Target, a MerR family transcriptional regulator from Actinomycetes: MRIGELSKATGVSSRALRYYEQQGLLRSERRPNGYREYAPESAEVVAFVQDMFHAGLSSDVIRDILPCAGDEHPRGDCAELLTRVRQIRDELVRQEHRIAERRRRLDAYLAYGYGARQLPAHAGAVR

Starting nanobody, numbered sequentially along its chain: DVQLVESGGGLVQAGGSLRLSCAASGFTPNVILSKWGRQAPGKGREWVSFIVSRFGKTAYASSVKGRFTISRDNAKNTLYLQMNNLKPEDTALYYCAKVLIGGFRFRHSWGQGTQVTVSS

The two are predicted to dock like this:
Amino acid sequence: MRIGELSKATGVSSRALRYYEQQGLLRSERRPNGYREYAPESAEVVAFVQDMFHAGLSSDVIRDILPCAGDEHPRGDCAELLTRVRQIRDELVRQEHRIAERRRRLDAYLAYGYGARQLPAHAGAVR
Amino acid sequence: DVQLVESGGGLVQAGGSLRLSCAASGFTPNVILSKWGRQAPGKGREWVSFIVSRFGKTAYASSVKGRFTISRDNAKNTLYLQMNNLKPEDTALYYCAKVLIGGFRFRHSWGQGTQVTVSS
């Protein structure tokens, strides 16, 4: 399929697909007429790459993971790549804790300042 | 793991229609793409159609465009292939597959297949 067909089939723009090629995340074949063509299996790679970007991985990390994702060339050091992914996951956990703490602080202020301190009977004169 | 069971195959006259179903059971949240393939007697496997999980986008092999429609029902965890205007060359074992990511590896889960035979 050509880049336009792959773009439609995956929901990834043609510009993003070219970026994936530039980053070594996607391969195409040149046809005798000079156009790029993609195997149907390229949609699987594109869907994977898109999911990894949505999970917050950089193109460098995704490029290192791709050889481990396929069955073609299993490597003994794929466990090291999982360590890098765990570090990214752990940072997301830390960010989640920070956001939850901010939320709890606001909840406390809202409960104390709003729920505990009743508005006067003439609410329009609120301090 | 995902287990896949195809149904809806059979014998049909040329010009007729069939609707194939692929029921999935088991855990499926890491499926990235679902597809139909076929294998005619004496030929290798041929892709027919796929649907991408995230956006529900579809694609078709040129030999079936305009005649076949892939769809899914996420509530029933079922993939469908509506086949219209069937031709003798559509005679094949039709199988569904799901591509999923486990441990950052592509894994393909295949069904056993359902036979479609189109008589002229």
């Amino acid at each position: 399929m050509r880049i336009g067909e792959l773009s439609k089939a995956t929901g990834v723009s043609s510009r993003a697909l070219r970026y994936y090629e530039q980053q070594g995340l996607l391969r195409s074949e040149r046809r005798p007429n000079g156009y790029r063509e993609y195997a149907p299996e390229s949609a699987e790679v594109v869907a994977f790459v898109q999911d990894m970007f949505h999970a917050g991985l950089s193109s460098d990390v995704i490029r290192d993971i791709l050889p481990c994702a396929g069955d073609e060339h299993p490597r003994g050091d794929c466990a090291e790549l999982l360590t890098r992914v765990r570090q990214i996951r752990d940072e997301l956990v830390r960010q989640e804790h920070r956001i939850a703490e901010r939320r709890r602080r606001l909840d406390a202020y809202l409960a104390y300042g709003y729920g505990a301190r009743q508005l006067p009977a003439h609410a329009g004169a609120v301090r | 793991d995902v287990q896949l069971v195809e149904s809806g195959g059979g014998l049909v006259q040329a010009g007729g229609s069939l609707r194939l179903s692929c029921a999935a059971s088991g855990f499926t949240p890491n499926v990235i793409l679902s597809k139909w393939g076929r294998q005619a007697p004496g030929k290798g496997r041929e892709w027919v159609s796929f649907i991408v999980s995230r956006f529900g986008k579809t694609a078709y092999a040129s030999s079936v465009k305009g005649r076949f429609t892939i769809s899914r029902d996420n509530a029933k965890n079922t993939l469908y292939l509506q086949m219209n205007n069937l031709k003798p060359e559509d005679t094949a074992l039709y199988y569904c597959a799901k591509v999923l990511i486990g441990g950052f590896r592509f894994r393909h889960s295949w069904g056993q297949g359902t036979q479609v035979t189109v008589s002229s």

None of these binders has been made or assayed; all structures and binding effects are predictions.

The first design carries Lys57→Asn in the binder's CDR2, where lysine lies against target Ala9, Thr10 and Gly11. According to the structural model, the substitution increases binding. Asparagine retains the Ala9 and Thr10 contacts and hydrogen-bonds to the backbone of target Lys8, suggesting that a short amide suits this site better than a long, flexible cation. This design becomes the template, the best sequence so far and the basis for further substitutions.

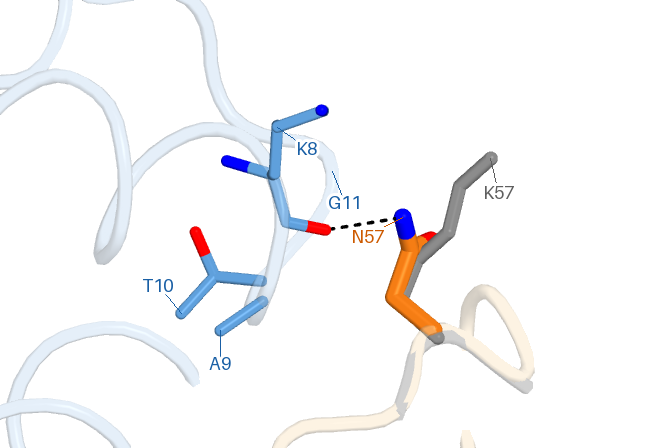
Lys57→Asn beside target Lys8, Ala9, Thr10 and Gly11, with the old side chain gray, the new one orange and target residues blue. In every panel, a dashed line is a polar contact in that particular model; the description keeps to bonds found in a majority of the models.

The next design combines Leu33→Lys, Phe55→His and Phe104→Asn. In the template, Leu33 (CDR1) touches target Ala43 and Glu44, Phe55 (CDR2) touches target Gln50, and Phe104 (CDR3) sits among target Met52, Ile65, Leu82 and Val85. In summary, the combination is a large predicted setback. The binder cannot be placed reliably, possibly because three hydrophobic side chains become polar at once; their separate effects are unresolved.

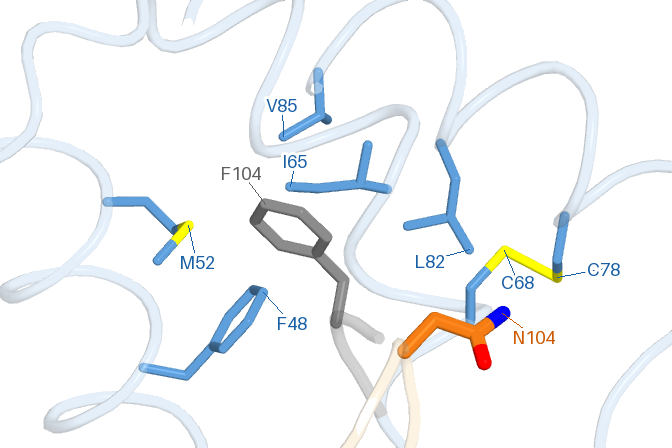
Phe104→Asn near target Met52, Ile65, Leu82 and Val85.

Phe104→Asn alone changes only the ring facing that hydrophobic target cluster. In this variant, predicted binding is weaker than in the template. No dependable pose emerges, but an amide is probably a poor partner for nonpolar side chains. The loss is smaller than for the triple substitution, implying that one or both of the other changes also cost something.

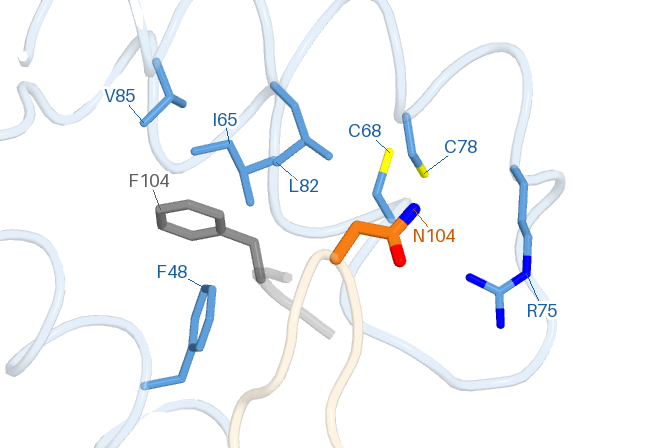
Phe104→Asn overlaid on the template pose, near target Phe48, Ile65, Leu82 and Val85.

Phe106→Ile alters a CDR3 residue that contacts target Glu44, Phe48 and Ala69 and shares a backbone-to-backbone hydrogen bond with Ala69. According to the model, the substitution strengthens binding. Isoleucine keeps the Phe48 contact and the hydrogen bond, while binder Ile101 gains contact with target Asp51. The loop may settle more favorably, although the contacts do not clearly explain the gain. This design becomes the template.

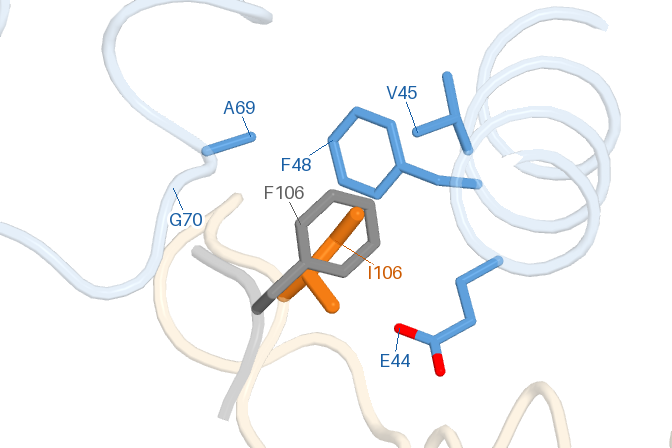
Phe106→Ile beside target Glu44, Phe48 and Ala69.

Leu33→Asn replaces the CDR1 side chain resting on target Ala43 and Glu44. The predicted result is a setback. Asparagine only grazes these residues and target Ala47, so the loss probably reflects poorer nonpolar packing against the helix. Binder Phe55 and Ala59 also lose their respective contacts with target Gly11 and Ala9, and a new salt bridge from binder Lys65 to target Glu5 does not compensate.

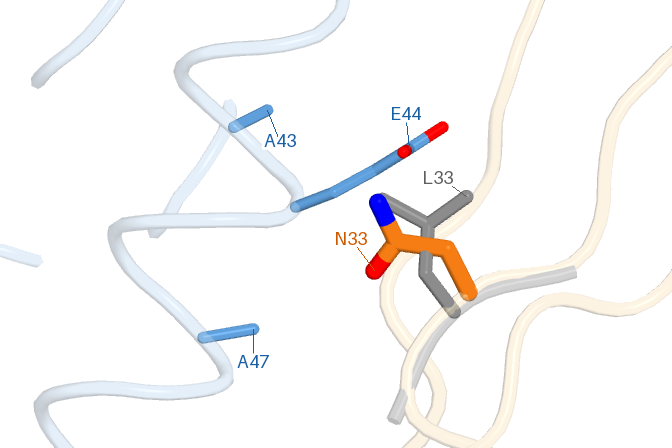
Leu33→Asn facing target Ala43, Glu44 and Ala47.

Ile32→Val, Ala59→Pro and Arg105→Val are introduced together. Ile32 (CDR1) lies on target Ala47 and Phe48, and Ala59 (CDR2) on target Ala9; Arg105 (CDR3) touches target Ala69 and hydrogen-bonds to the Gly70 backbone. In this variant, modelled binding is much weaker than in the template. Its pose is uncertain, so contacts offer no explanation, though reduced packing by valine or backbone strain from proline could contribute.

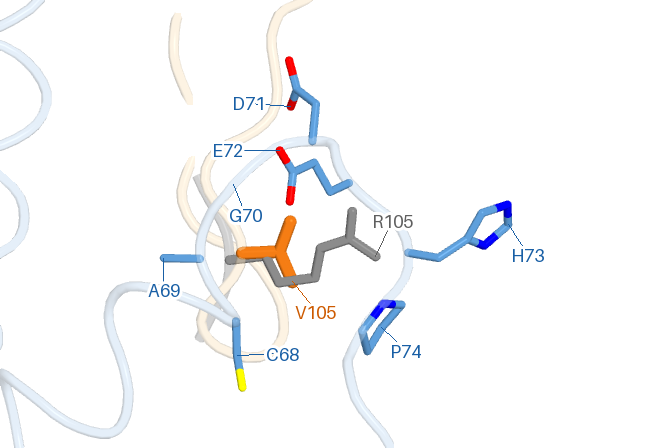
Arg105→Val beside target Ala69, Gly70 and Asp71.

Lys35→Asp reverses the charge of the CDR1 residue that forms a salt bridge with target Glu44. The model indicates that this greatly decreases binding. It yields no trustworthy placement, but the likely cause is that a carboxylate would both forfeit the salt bridge and repel Glu44.

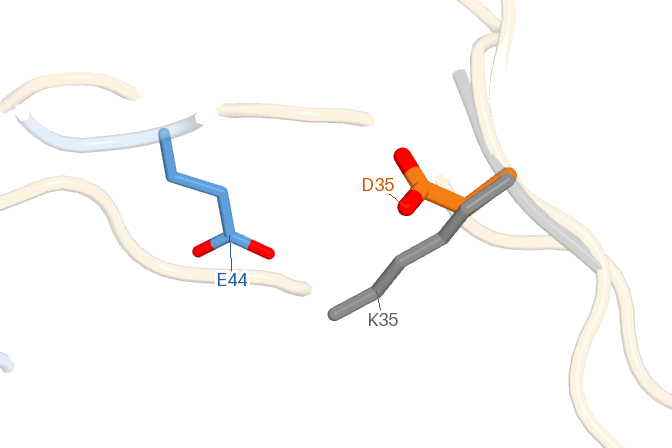
Lys35→Asp overlaid on the template pose, opposite target Glu44.

Phe104→Trp enlarges the binder ring lodged among target Met52, Ile65, Leu82 and Val85. The prediction for this substitution is a setback. Tryptophan retains the other contacts but loses Met52, suggesting that hydrophobicity is not sufficient and that the bulky, rigid indole fits the cluster less well.

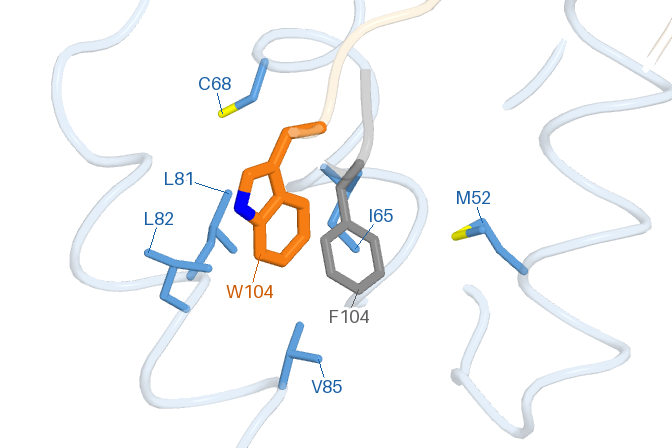
Phe104→Trp with target Met52, Ile65, Leu82 and Val85.

Ile106→Tyr places an aromatic ring where the binder's isoleucine contacts target Phe48 and pairs with the Ala69 backbone. In this variant, predicted binding is about as strong as in the template. Tyrosine preserves both interactions and adds packing against target Ala69 and Gly70, while binder Phe104 exchanges target Leu82 for Leu57. The backbone bond needs no particular side chain, which may explain the tolerance. The template keeps isoleucine.

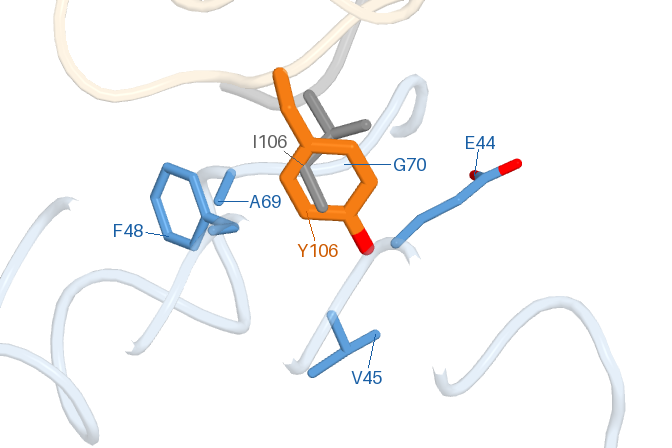
Ile106→Tyr beside target Phe48, Ala69 and Gly70.

Arg105→Asn shortens and neutralizes the CDR3 residue that touches target Ala69 and bonds to the Gly70 backbone. According to the model, binding is essentially unaffected. Asparagine still touches Ala69 and now hydrogen-bonds to its backbone, so one polar contact apparently replaces another without need for the charge. Arginine stays in the template.

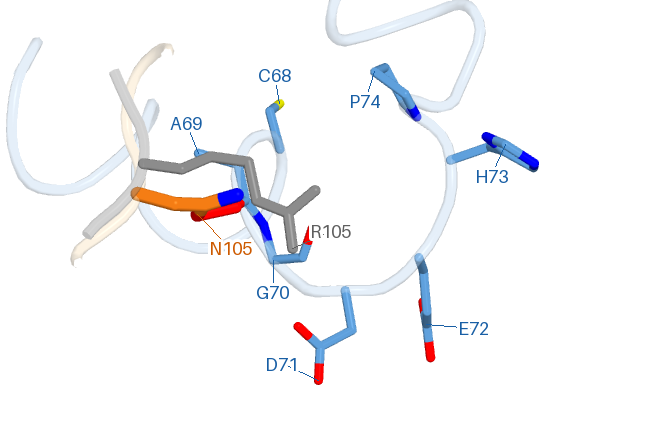
Arg105→Asn beside target Cys68, Ala69 and Gly70.

The next design combines Leu33→Ile, Phe55→Leu and Phe104→Met. In the template, Leu33 contacts target Ala43 and Glu44, Phe55 contacts target Gly11, and Phe104 occupies the target's hydrophobic cluster. Taken together, the substitutions are a predicted improvement. Each new residue keeps its predecessor's partners, and Ile33 also reaches target Ala47, although binder Ile101 parts from target Asp51. Reshaping these side chains while keeping them nonpolar may refine the fit, but none can be credited individually. All three enter the template.

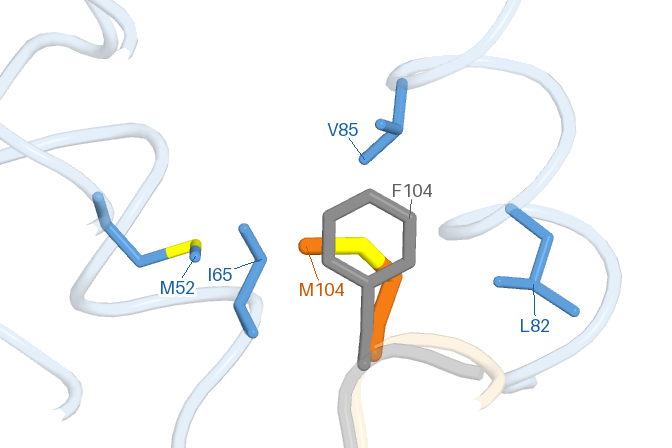
Phe104→Met among target Met52, Ile65, Leu82 and Val85.

Ile33→Lys puts a charge on the binder residue lying against target Ala43, Glu44 and Ala47. In this variant, computed binding is far weaker than in the template. The model finds no reliable pose. Despite the nearby glutamate, confining a charged group against two alanines is probably costly, consistent with the earlier result for polar asparagine.

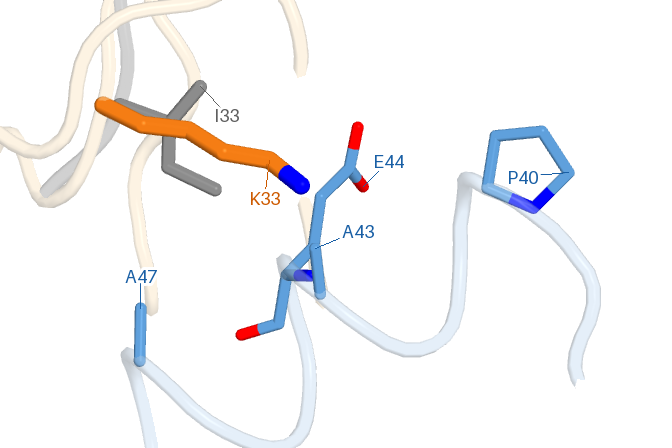
Ile33→Lys overlaid on the template pose, near target Ala43, Glu44 and Ala47.

Ile33→His, Arg105→Glu and Ile106→His are made together. Ile33 rests on the same target helix, Arg105 now touches target Ala69 and bonds to the Cys68 backbone, and Ile106 engages target Phe48 and Ala69. According to the model, the combination sharply decreases binding. The new contacts cannot be assigned with confidence. The histidines may weaken nonpolar packing, and glutamate may be repelled by target Asp71, but these effects cannot be separated.

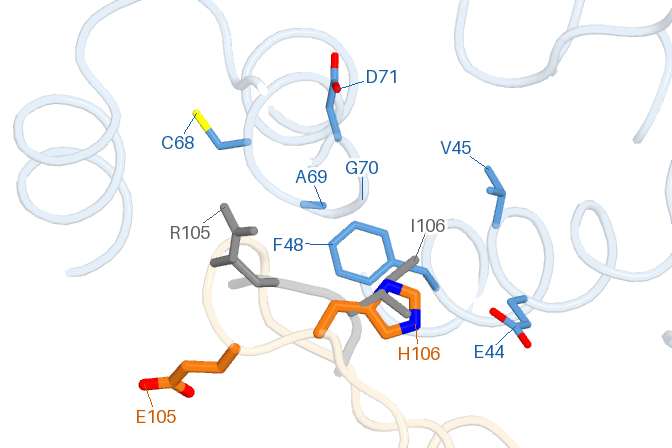
Arg105→Glu and Ile106→His overlaid on the template pose, near target Phe48, Cys68, Ala69 and Asp71.

Asn57→Tyr enlarges the CDR2 residue that bonds to the backbone of target Lys8 and touches Ala9 and Thr10. The predicted outcome is a major setback. Tyrosine lies against Lys8 and Ala9 without the hydrogen bond, and its bulk seems to shift the binder. Binder Ile32, Ile33 and Phe50 lose target Phe48, Ala47 and Ala9, respectively, and new contacts made by binder Val52, Leu55 and Ile101 do not offset the losses.

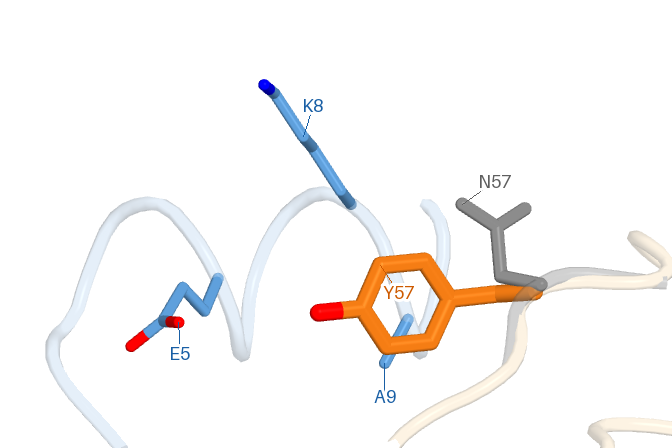
Asn57→Tyr near target Glu5, Lys8 and Ala9, with the template overlaid on the variant's pose.

Lys35→Tyr replaces the binder's salt-bridge partner for target Glu44 with a neutral ring. In this variant, predicted binding is much weaker than in the template. Tyrosine makes no consistent target contact, and binder Asn57 and Ala59 lose target Thr10 and Ala9, respectively, although binder Lys65 pairs with target Glu5. Together with the aspartate result, this suggests that losing the Glu44 bridge is costly even without charge repulsion.

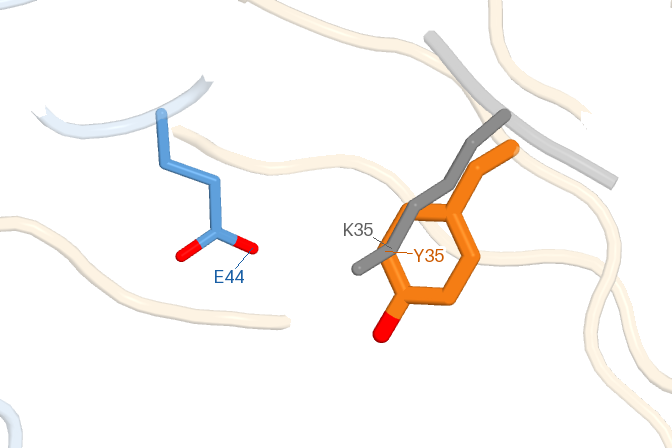
Lys35→Tyr opposite target Glu44.

The best design overall carries Leu33→Ile, Phe55→Leu, Lys57→Asn, Phe104→Met and Phe106→Ile. It is predicted to be far better than the starting nanobody, with moderate confidence in the modelled interface.

Final sequence: DVQLVESGGGLVQAGGSLRLSCAASGFTPNVIISKWGRQAPGKGREWVSFIVSRLGNTAYASSVKGRFTISRDNAKNTLYLQMNNLKPEDTALYYCAKVLIGGMRIRHSWGQGTQVTVSS

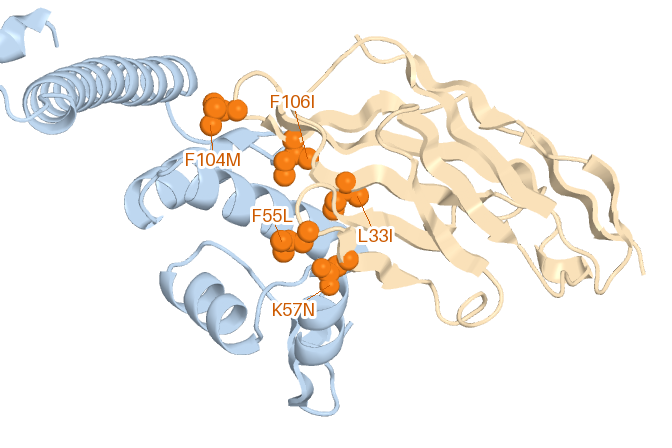
The final complex, with the target pale blue, the binder pale orange and side chains that differ from the start as orange spheres.

Against this target, the predictions favor a binder with lysine at position 35 to pair with target Glu44, an aliphatic residue at 33 against target Ala43 and Ala47, and a compact hydrogen-bonding residue at 57 for the target Lys8 backbone. Position 104 is best served by methionine or phenylalanine, lying among target Met52, Ile65, Leu82 and Val85. Isoleucine or tyrosine at 106 covers target Phe48, alongside binder Ile32 and Ile101, while preserving the backbone bond to target Ala69; position 105 accepts arginine or asparagine. The predictions disfavor polar or charged residues at 33, loss of the positive charge at 35, a bulky ring at 57, and polar or oversized side chains at 104.